Engineer: The target is an NlpC/P60 family protein from Bradyrhizobium: MKSISSDMIPEHFWGIRYDQNHDPNTPTLPSISESPNCQNFAYSLLKHVGCEVSPFRSSNLWQDSNETHVVTDELRALDLLLFNRTKNPWGAHVALYLGDDRAIHLSKKQSEPVIWPLAQFRELAEYRIFIGAKRLRSIAVSP

The starting minibinder is: SEEETVEAIEKILERLFERYGVRKVDAIEDSLLNLIDEHGISDEGFERLAKKHQDLKKEYKSR

The predicted pose of the binder on its target:
């Protein structure tokens, strides 16, 4: 899939609001109505389109080589993008790439899902370092 | 001061890993990051805490 338009995202995802108190000890991704954090929002969108990934914290996502790989070529829709205030992946913000230089994300400050051009992330101090992108290995082999 | 704040958070991290282990600390990561954000720590202070967390995680994974 080359790009995802905003009207392809189911309406109920737009109603999600950030919840920093989510307890990841739950072994499954929370339901959308439970107001996930940035990572769980991205993973829930992936699950909606049939792409399952373990509910990694950002540093574990970055270090993972079993379910994902570092993207070294052009970004593709459904790539997971990591932004932080430093190059360290701990606490990195996770957004889902939609193609056409745009990503959807859920952040504490925005409170609700928004689609931004990638350049907009780098205008904020907490996101100014683009660490890189991770691509699910299952996407690489899925029809 | 920022130095005192960073040292206090480092001690909290040490205690959390010692008492609860890696999985529980991962589970409360959002609360830890929010605590750090509320204190307005510099990028340098944040990187120091991130490295401390990484070192503790490696240490307690080997136990």
């Amino acid at each position: 899939m080359k790009s995802i338009s905003s009207d392809m995202i189911p309406e109920h995802f737009w109603g999600i609001r950030y919840d920093q108190n989510h307890d990841p000890n739950t072994p499954t991704l929370p339901s959308i109505s439970e107001s996930p954090n940035c990572q769980n929002f991205a993973y829930s969108l992936l699950k909606h389109v049939g792409c399952e990934v373990s509910p990694f914290r950002s540093s574990n996502l970055w270090q993972d080589s079993n379910e994902t790989h570092v993207v070294t070529d052009e970004l593709r829709a459904l790539d997971l993008l990591l932004f932080n205030r430093t190059k360290n992946p701990w606490g990195a913000h996770v957004a889902l790439y939609l193609g056409d230089d745009r990503a959807i994300h859920l952040s504490k400050k925005q409170s609700e899902p928004v689609i931004w051009p990638l350049a907009q992330f780098r205008e904020l101090a907490e996101y100014r370092i683009f660490i890189g992108a991770k691509r699910l290995r299952s996407i690489a082999v899925s029809p | 001061s920022e130095e005192e704040t960073v040292e206090a958070i480092e001690k909290i991290l040490e205690r959390l890993f010692e008492r609860y282990g890696v999985r529980k600390v991962d589970a409360i990561e959002d609360s830890l990051l929010n605590l750090i954000d509320e204190h307005g720590i510099s990028d340098e202070g944040f990187e120091r805490l991130a490295k401390k967390h990484q070192d503790l995680k490696k240490e307690y994974k080997s136990r």

Analyst: All structures and binding effects here, however plausible, are computed rather than measured.

Engineer: What happens if the binder takes D to S at position 26, E to P at 29 and H to N at 53?

Analyst: D26 grazes target P24, R57 and N60. E29 forms a salt bridge with target R57 and a hydrogen bond with W90, packing against both, and H53 also rests on W90. The variant is predicted to weaken binding greatly, leaving no reliable pose. Proline removes the charge and may disrupt helix 2.

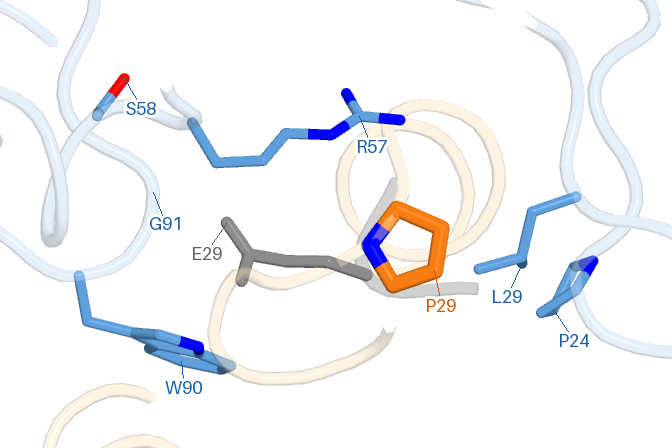
E to P at position 29 near target R57 and W90, with the old side chain gray, the new one orange and target residues blue. Each close-up shows one of several predicted models, with close polar atoms joined by dashes; some don't hold up in repeat predictions, and the text doesn't count them.

Engineer: And D to N at position 30, D to E at 37 and K to A at 61?

Analyst: Only D30 has steady contacts, a hydrogen bond to target N37 and a salt bridge to R57. Expected affinity is reduced. E37 pairs with target K108, but N30 only brushes its neighbors, and binder E29 and N34 lose their bonds to R57 and K108. One new salt bridge apparently cannot replace two.

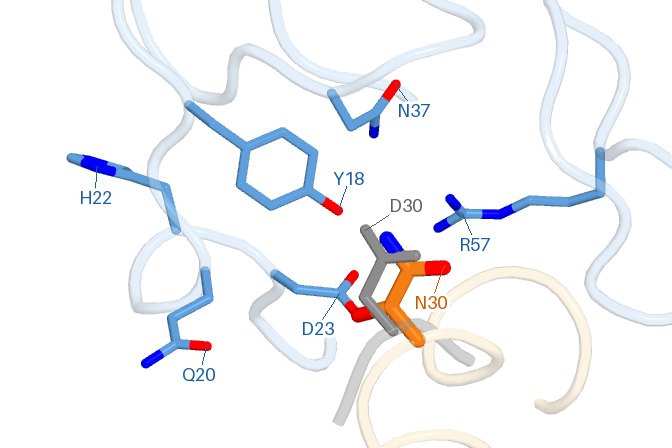
D to N at position 30, near target N37 and R57.

Engineer: What about L to V at position 33, I to H at 36 and F to D at 46?

Analyst: L33 lies against target W90 and G91, I36 against W90, and F46 against R85. Predicted binding weakens sharply, and the binder cannot be placed with confidence. Smaller or more polar side chains probably dismantle the hydrophobic patch.

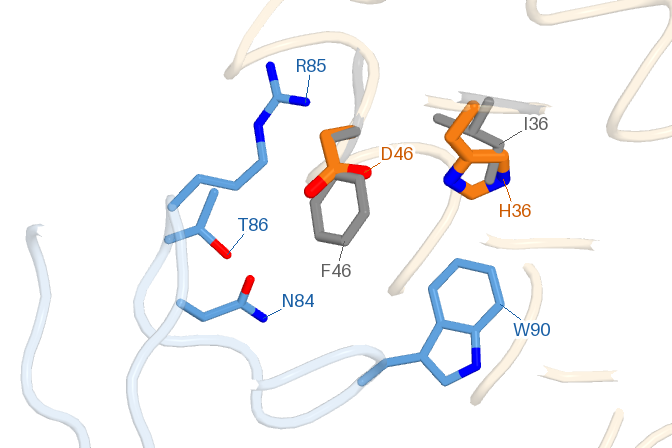
F to D at position 46 and I to H at 36, near target R85 and W90.

Engineer: Suppose we take A to P at position 27, E to D at 29 and K to E at 57?

Analyst: A27 touches target P24 and N25, E29 spans R57 and W90, and binder K57 hydrogen-bonds to target N60. A large reduction in affinity is expected. The binder shifts, P27 loses contact and E57 only skims the surface. D29 keeps the salt bridge but leaves W90, suggesting that length matters alongside charge.

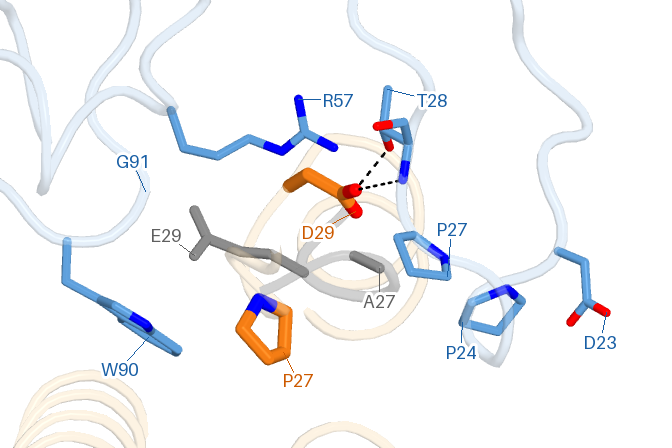
E to D at position 29 and A to P at 27, near target P24, R57 and W90.

Engineer: How do R to K at position 23, D to W at 26 and L to I at 49 fare?

Analyst: The originals make glancing contacts, R23 with target N25, D26 around R57, and L49 with W90. This variant is predicted to weaken binding. W26 packs against R57 and makes a backbone hydrogen bond with it, and I49 meets W90, but E29 loses its salt bridge, which may outweigh those gains.

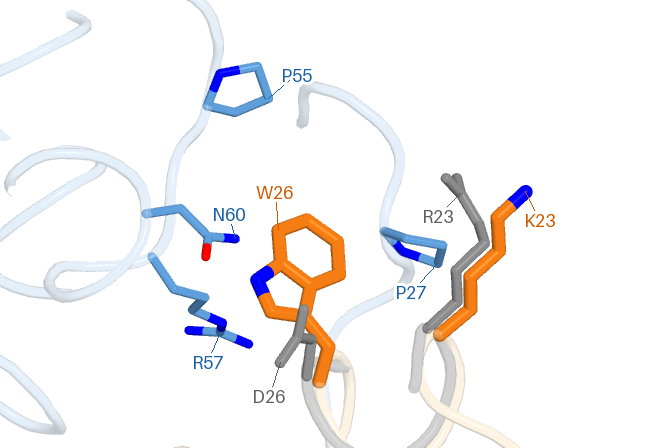
D to W at position 26 and R to K at 23, near target R57 and N60.

Engineer: And A to S at position 27, L to F at 33 and E to Q at 47?

Analyst: A27 meets target P24 and N25, L33 covers W90 and G91, and E47 hydrogen-bonds to T86. Affinity is expected to be much reduced, with no dependable pose. Phenylalanine may fit poorly in leucine's space, though the other changes could contribute.

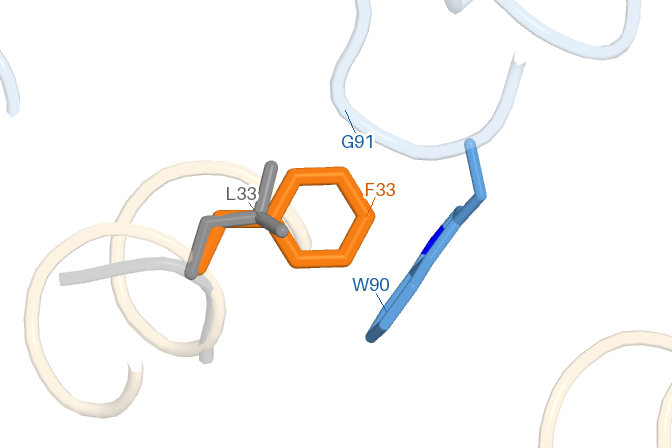
L to F at position 33, near target W90 and G91.

Engineer: What of E to K at position 29, N to L at 34 and I to E at 41?

Analyst: E29 pairs with target R57, N34 hydrogen-bonds to K108, and I41 makes a backbone hydrogen bond with R85. The prediction is severely weakened binding and no settled pose. Lysine would likely repel R57, and leucine's side chain cannot hydrogen-bond.

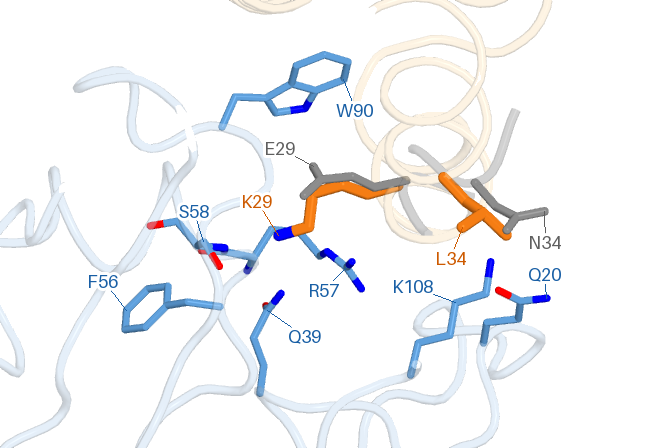
E to K at position 29 and N to L at 34, near target R57 and K108.

Engineer: How about E to L at position 29, D to N at 30 and L to I at 49?

Analyst: Both acids pair with target R57, while L49 grazes W90. These changes are expected to reduce affinity steeply, and no trustworthy complex emerges. The arginine loses both charged partners, the likeliest cause.

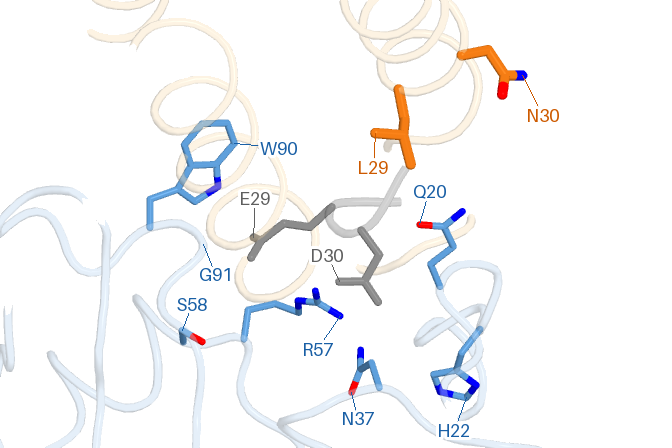
D to N at position 30 and E to L at 29, near target R57 and W90.

Engineer: What follows from R to A at position 23, D to N at 26 and I to L at 41?

Analyst: R23 brushes target N25, D26 skims R57, and I41 has its backbone bond with R85. Binding is predicted to weaken. L41 keeps that bond and N26 gains a backbone hydrogen bond with R57, but E29's salt bridge disappears again. Perhaps D26 helps position the arginine.

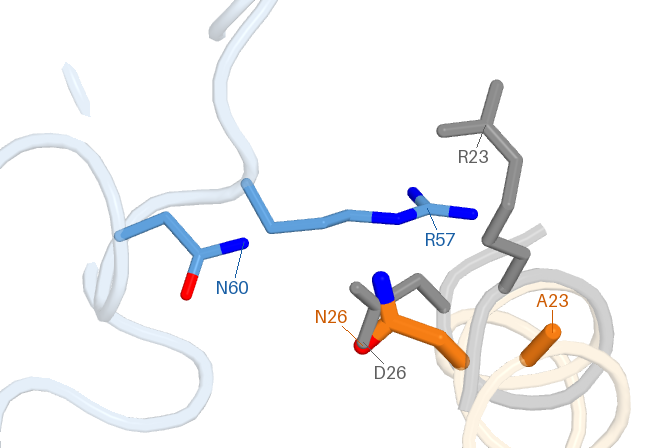
D to N at position 26 and R to A at 23, near target R57 and N60.

Engineer: And E to A at position 4, L to G at 32 and K to A at 58?

Analyst: None steadily touches the target. The variant is predicted to strengthen binding and replaces the starting design as the template. The new residues make no steady contact either, but the pose shifts: binder D43 gains packing on target T86, and E47 a hydrogen bond to N88. Binder E29 and D30 lose hydrogen bonds to W90 and N37. The benefit seems indirect, and no single change can be credited.

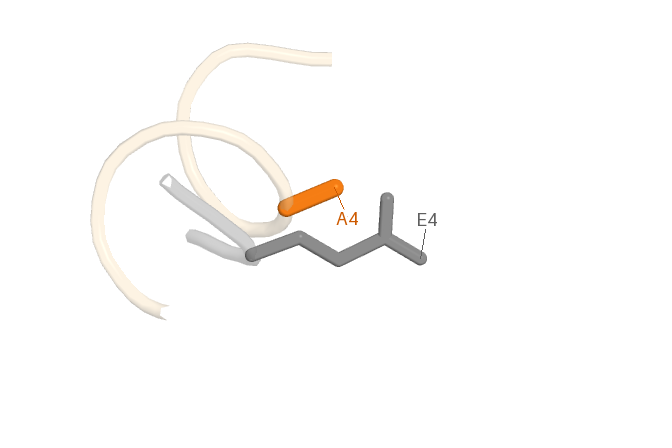
E to A at position 4, with no target residue close enough to draw.

Engineer: On that template, what about D to Y at position 43, A to N at 50 and H to W at 53?

Analyst: D43 forms salt bridges with target R85 and R128, while A50 and H53 flank W90. Expected affinity is drastically reduced, and the pose is uncertain. Tyrosine forfeits the charge, and the larger flanking residues may crowd W90.

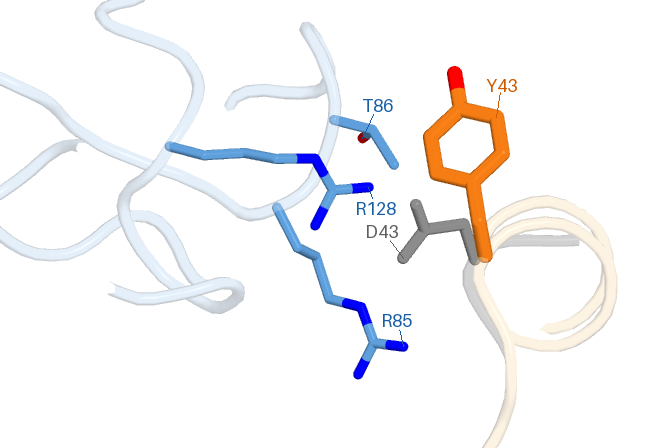
D to Y at position 43, near target R85, T86 and R128.

Engineer: And D to E at position 26, F to M at 46 and A to S at 50?

Analyst: In this template, D26 rests on target R57, F46 on R85 and W90, and A50 on W90. Though conservative, the changes are predicted to weaken binding greatly, without a credible pose. Possibly this surface needs a rigid ring and a small nonpolar neighbor.

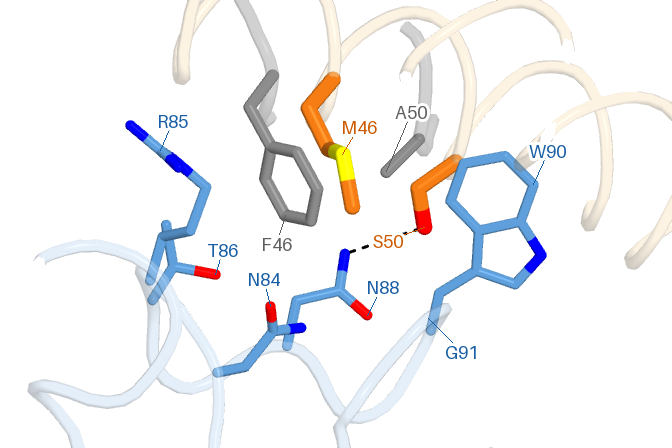
F to M at position 46 and A to S at 50, near target R85 and W90.

Engineer: What do E to P at position 29, I to A at 36 and D to N at 43 do?

Analyst: E29 pairs with target R57, I36 touches W90, and D43 pairs with R85 and R128. Affinity is expected to be far lower, with no firm placement. Neutralizing both acids and trimming the isoleucine probably undermines several anchors at once.

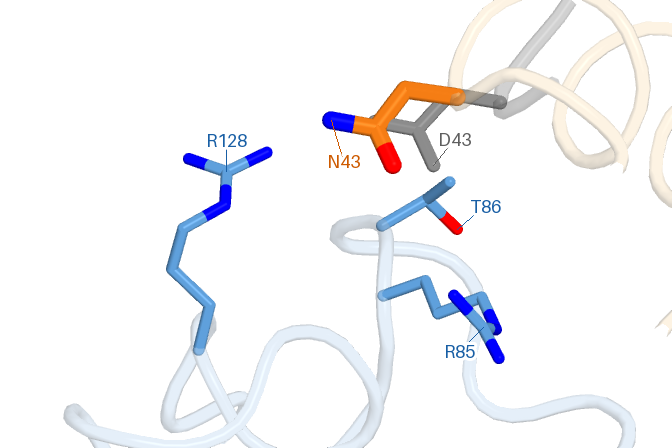
D to N at position 43, near target R85 and R128.

Engineer: Suppose A to Y at position 27, E to W at 29 and L to H at 33?

Analyst: A27 now lacks steady contact, E29 spans target R57 and W90, and L33 covers W90 and G91. Much weaker binding is predicted, and the docking is unreliable. The rings may be too bulky, and the acid is gone.

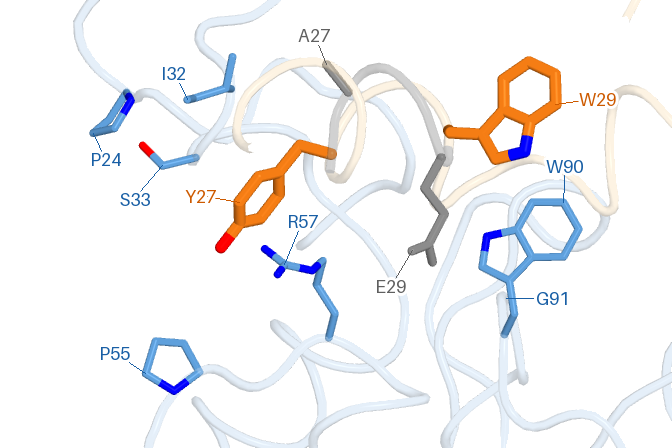
A to Y at position 27 and E to W at 29, near target P24, R57 and W90.

Engineer: How about D to S at position 26, E to A at 47 and A to Q at 50?

Analyst: D26 touches target R57, E47 hydrogen-bonds to T86 and N88, and A50 sits against W90. This combination is expected to reduce affinity heavily, yielding no convincing pose. Alanine cannot make E47's side-chain bonds, and glutamine may not fit beside W90.

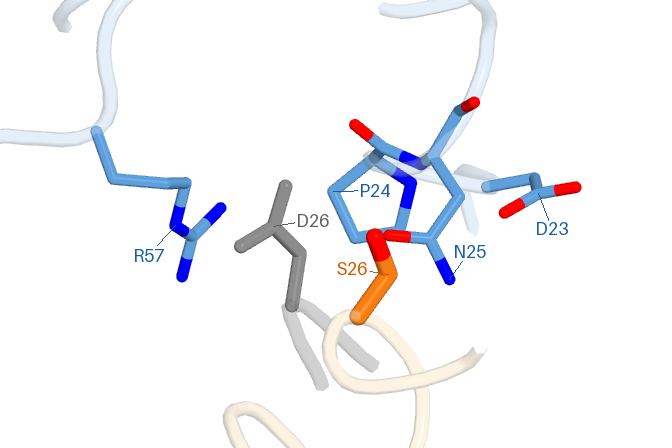
D to S at position 26, near target P24 and R57.

Engineer: And K to R at position 11, I to E at 12 and Q to E at 54?

Analyst: Only Q54 has a steady contact, against target W90. Affinity is expected to be enhanced, and this becomes the template. E54 stays on W90, E12 grazes N25, and R11 makes no steady contact. Binder L16 and D30 gain packing on target P24 and H22, so a broader interface may explain the result, though the responsible change is unclear.

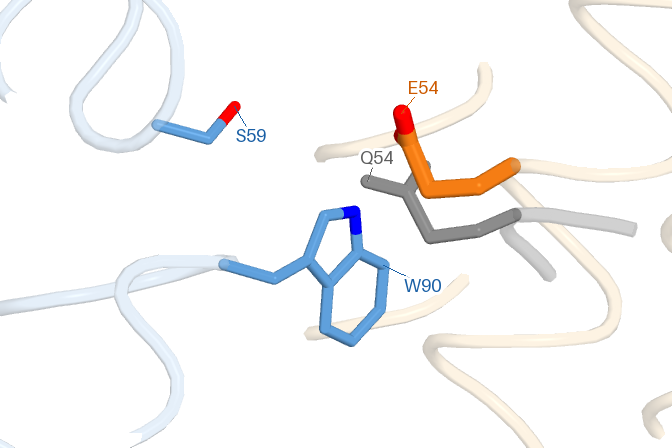
Q to E at position 54, near target S59 and W90.

Engineer: What about A to V at position 27, I to F at 28 and I to W at 36?

Analyst: Of these, only I36 holds a contact, with target W90. Predicted binding weakens greatly, with no clear pose. All three grow, so crowding at the interface or within the binder is plausible.

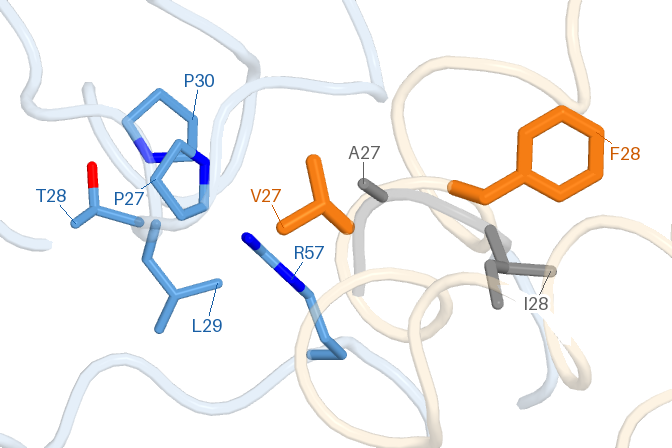
A to V at position 27 and I to F at 28, near target P27, P30 and R57.

Engineer: And K to Q at position 24, L to Y at 33 and L to F at 35?

Analyst: K24 brushes target P27, L33 covers W90 and G91, and L35 has no steady contact. A large reduction in affinity is expected, and no pose is secure. Smaller and larger replacements for L33 have both accompanied losses, suggesting a close fit, though none came alone.

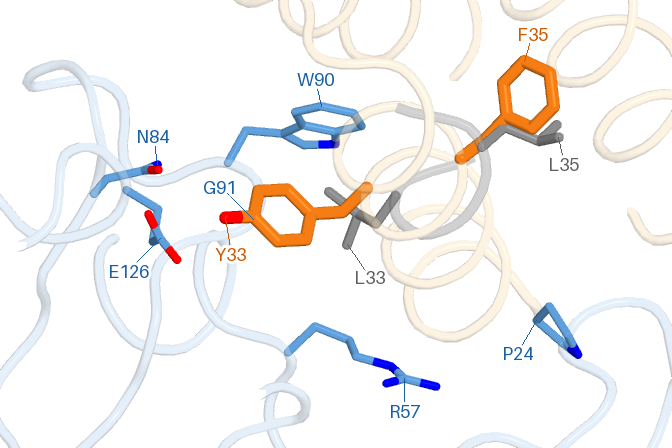
L to Y at position 33 and L to F at 35, near target W90 and G91.

Engineer: Which design comes out best?

Analyst: It carries E to A at position 4, K to R at 11, I to E at 12, L to G at 32, Q to E at 54 and K to A at 58. With a confidently modelled interface, it is predicted to bind far more strongly than the start: SEEATVEAIERELERLFERYGVRKVDAIEDSGLNLIDEHGISDEGFERLAKKHEDLKAEYKSR

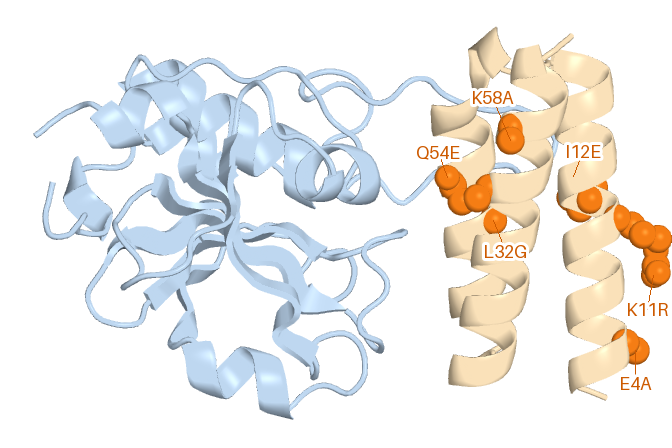
The final complex, with the target pale blue, the binder pale orange and side chains that differ from the start as orange spheres.

Engineer: What does this target want from a binder?

Analyst: The predictions favor close packing around target W90, from binder L33, I36, F46, a small A50, H53 and E54. They also favor acids facing the arginines: binder E29 and D30 pairing with target R57, D26 alongside, and D43 pairing with R85 and R128. Binder E47 hydrogen-bonds to target T86 and N88, the loop at binder positions 41 and 42 makes backbone bonds with R85, and binder R15 and L16 reach target N25 and P24.

Since changes came in threes, individual roles are inferred. Still, the predictions argue against neutralizing those acids, putting proline in helix 2, or resizing the hydrophobic residues around W90. They favor preserving that center and varying positions at or beyond its edge.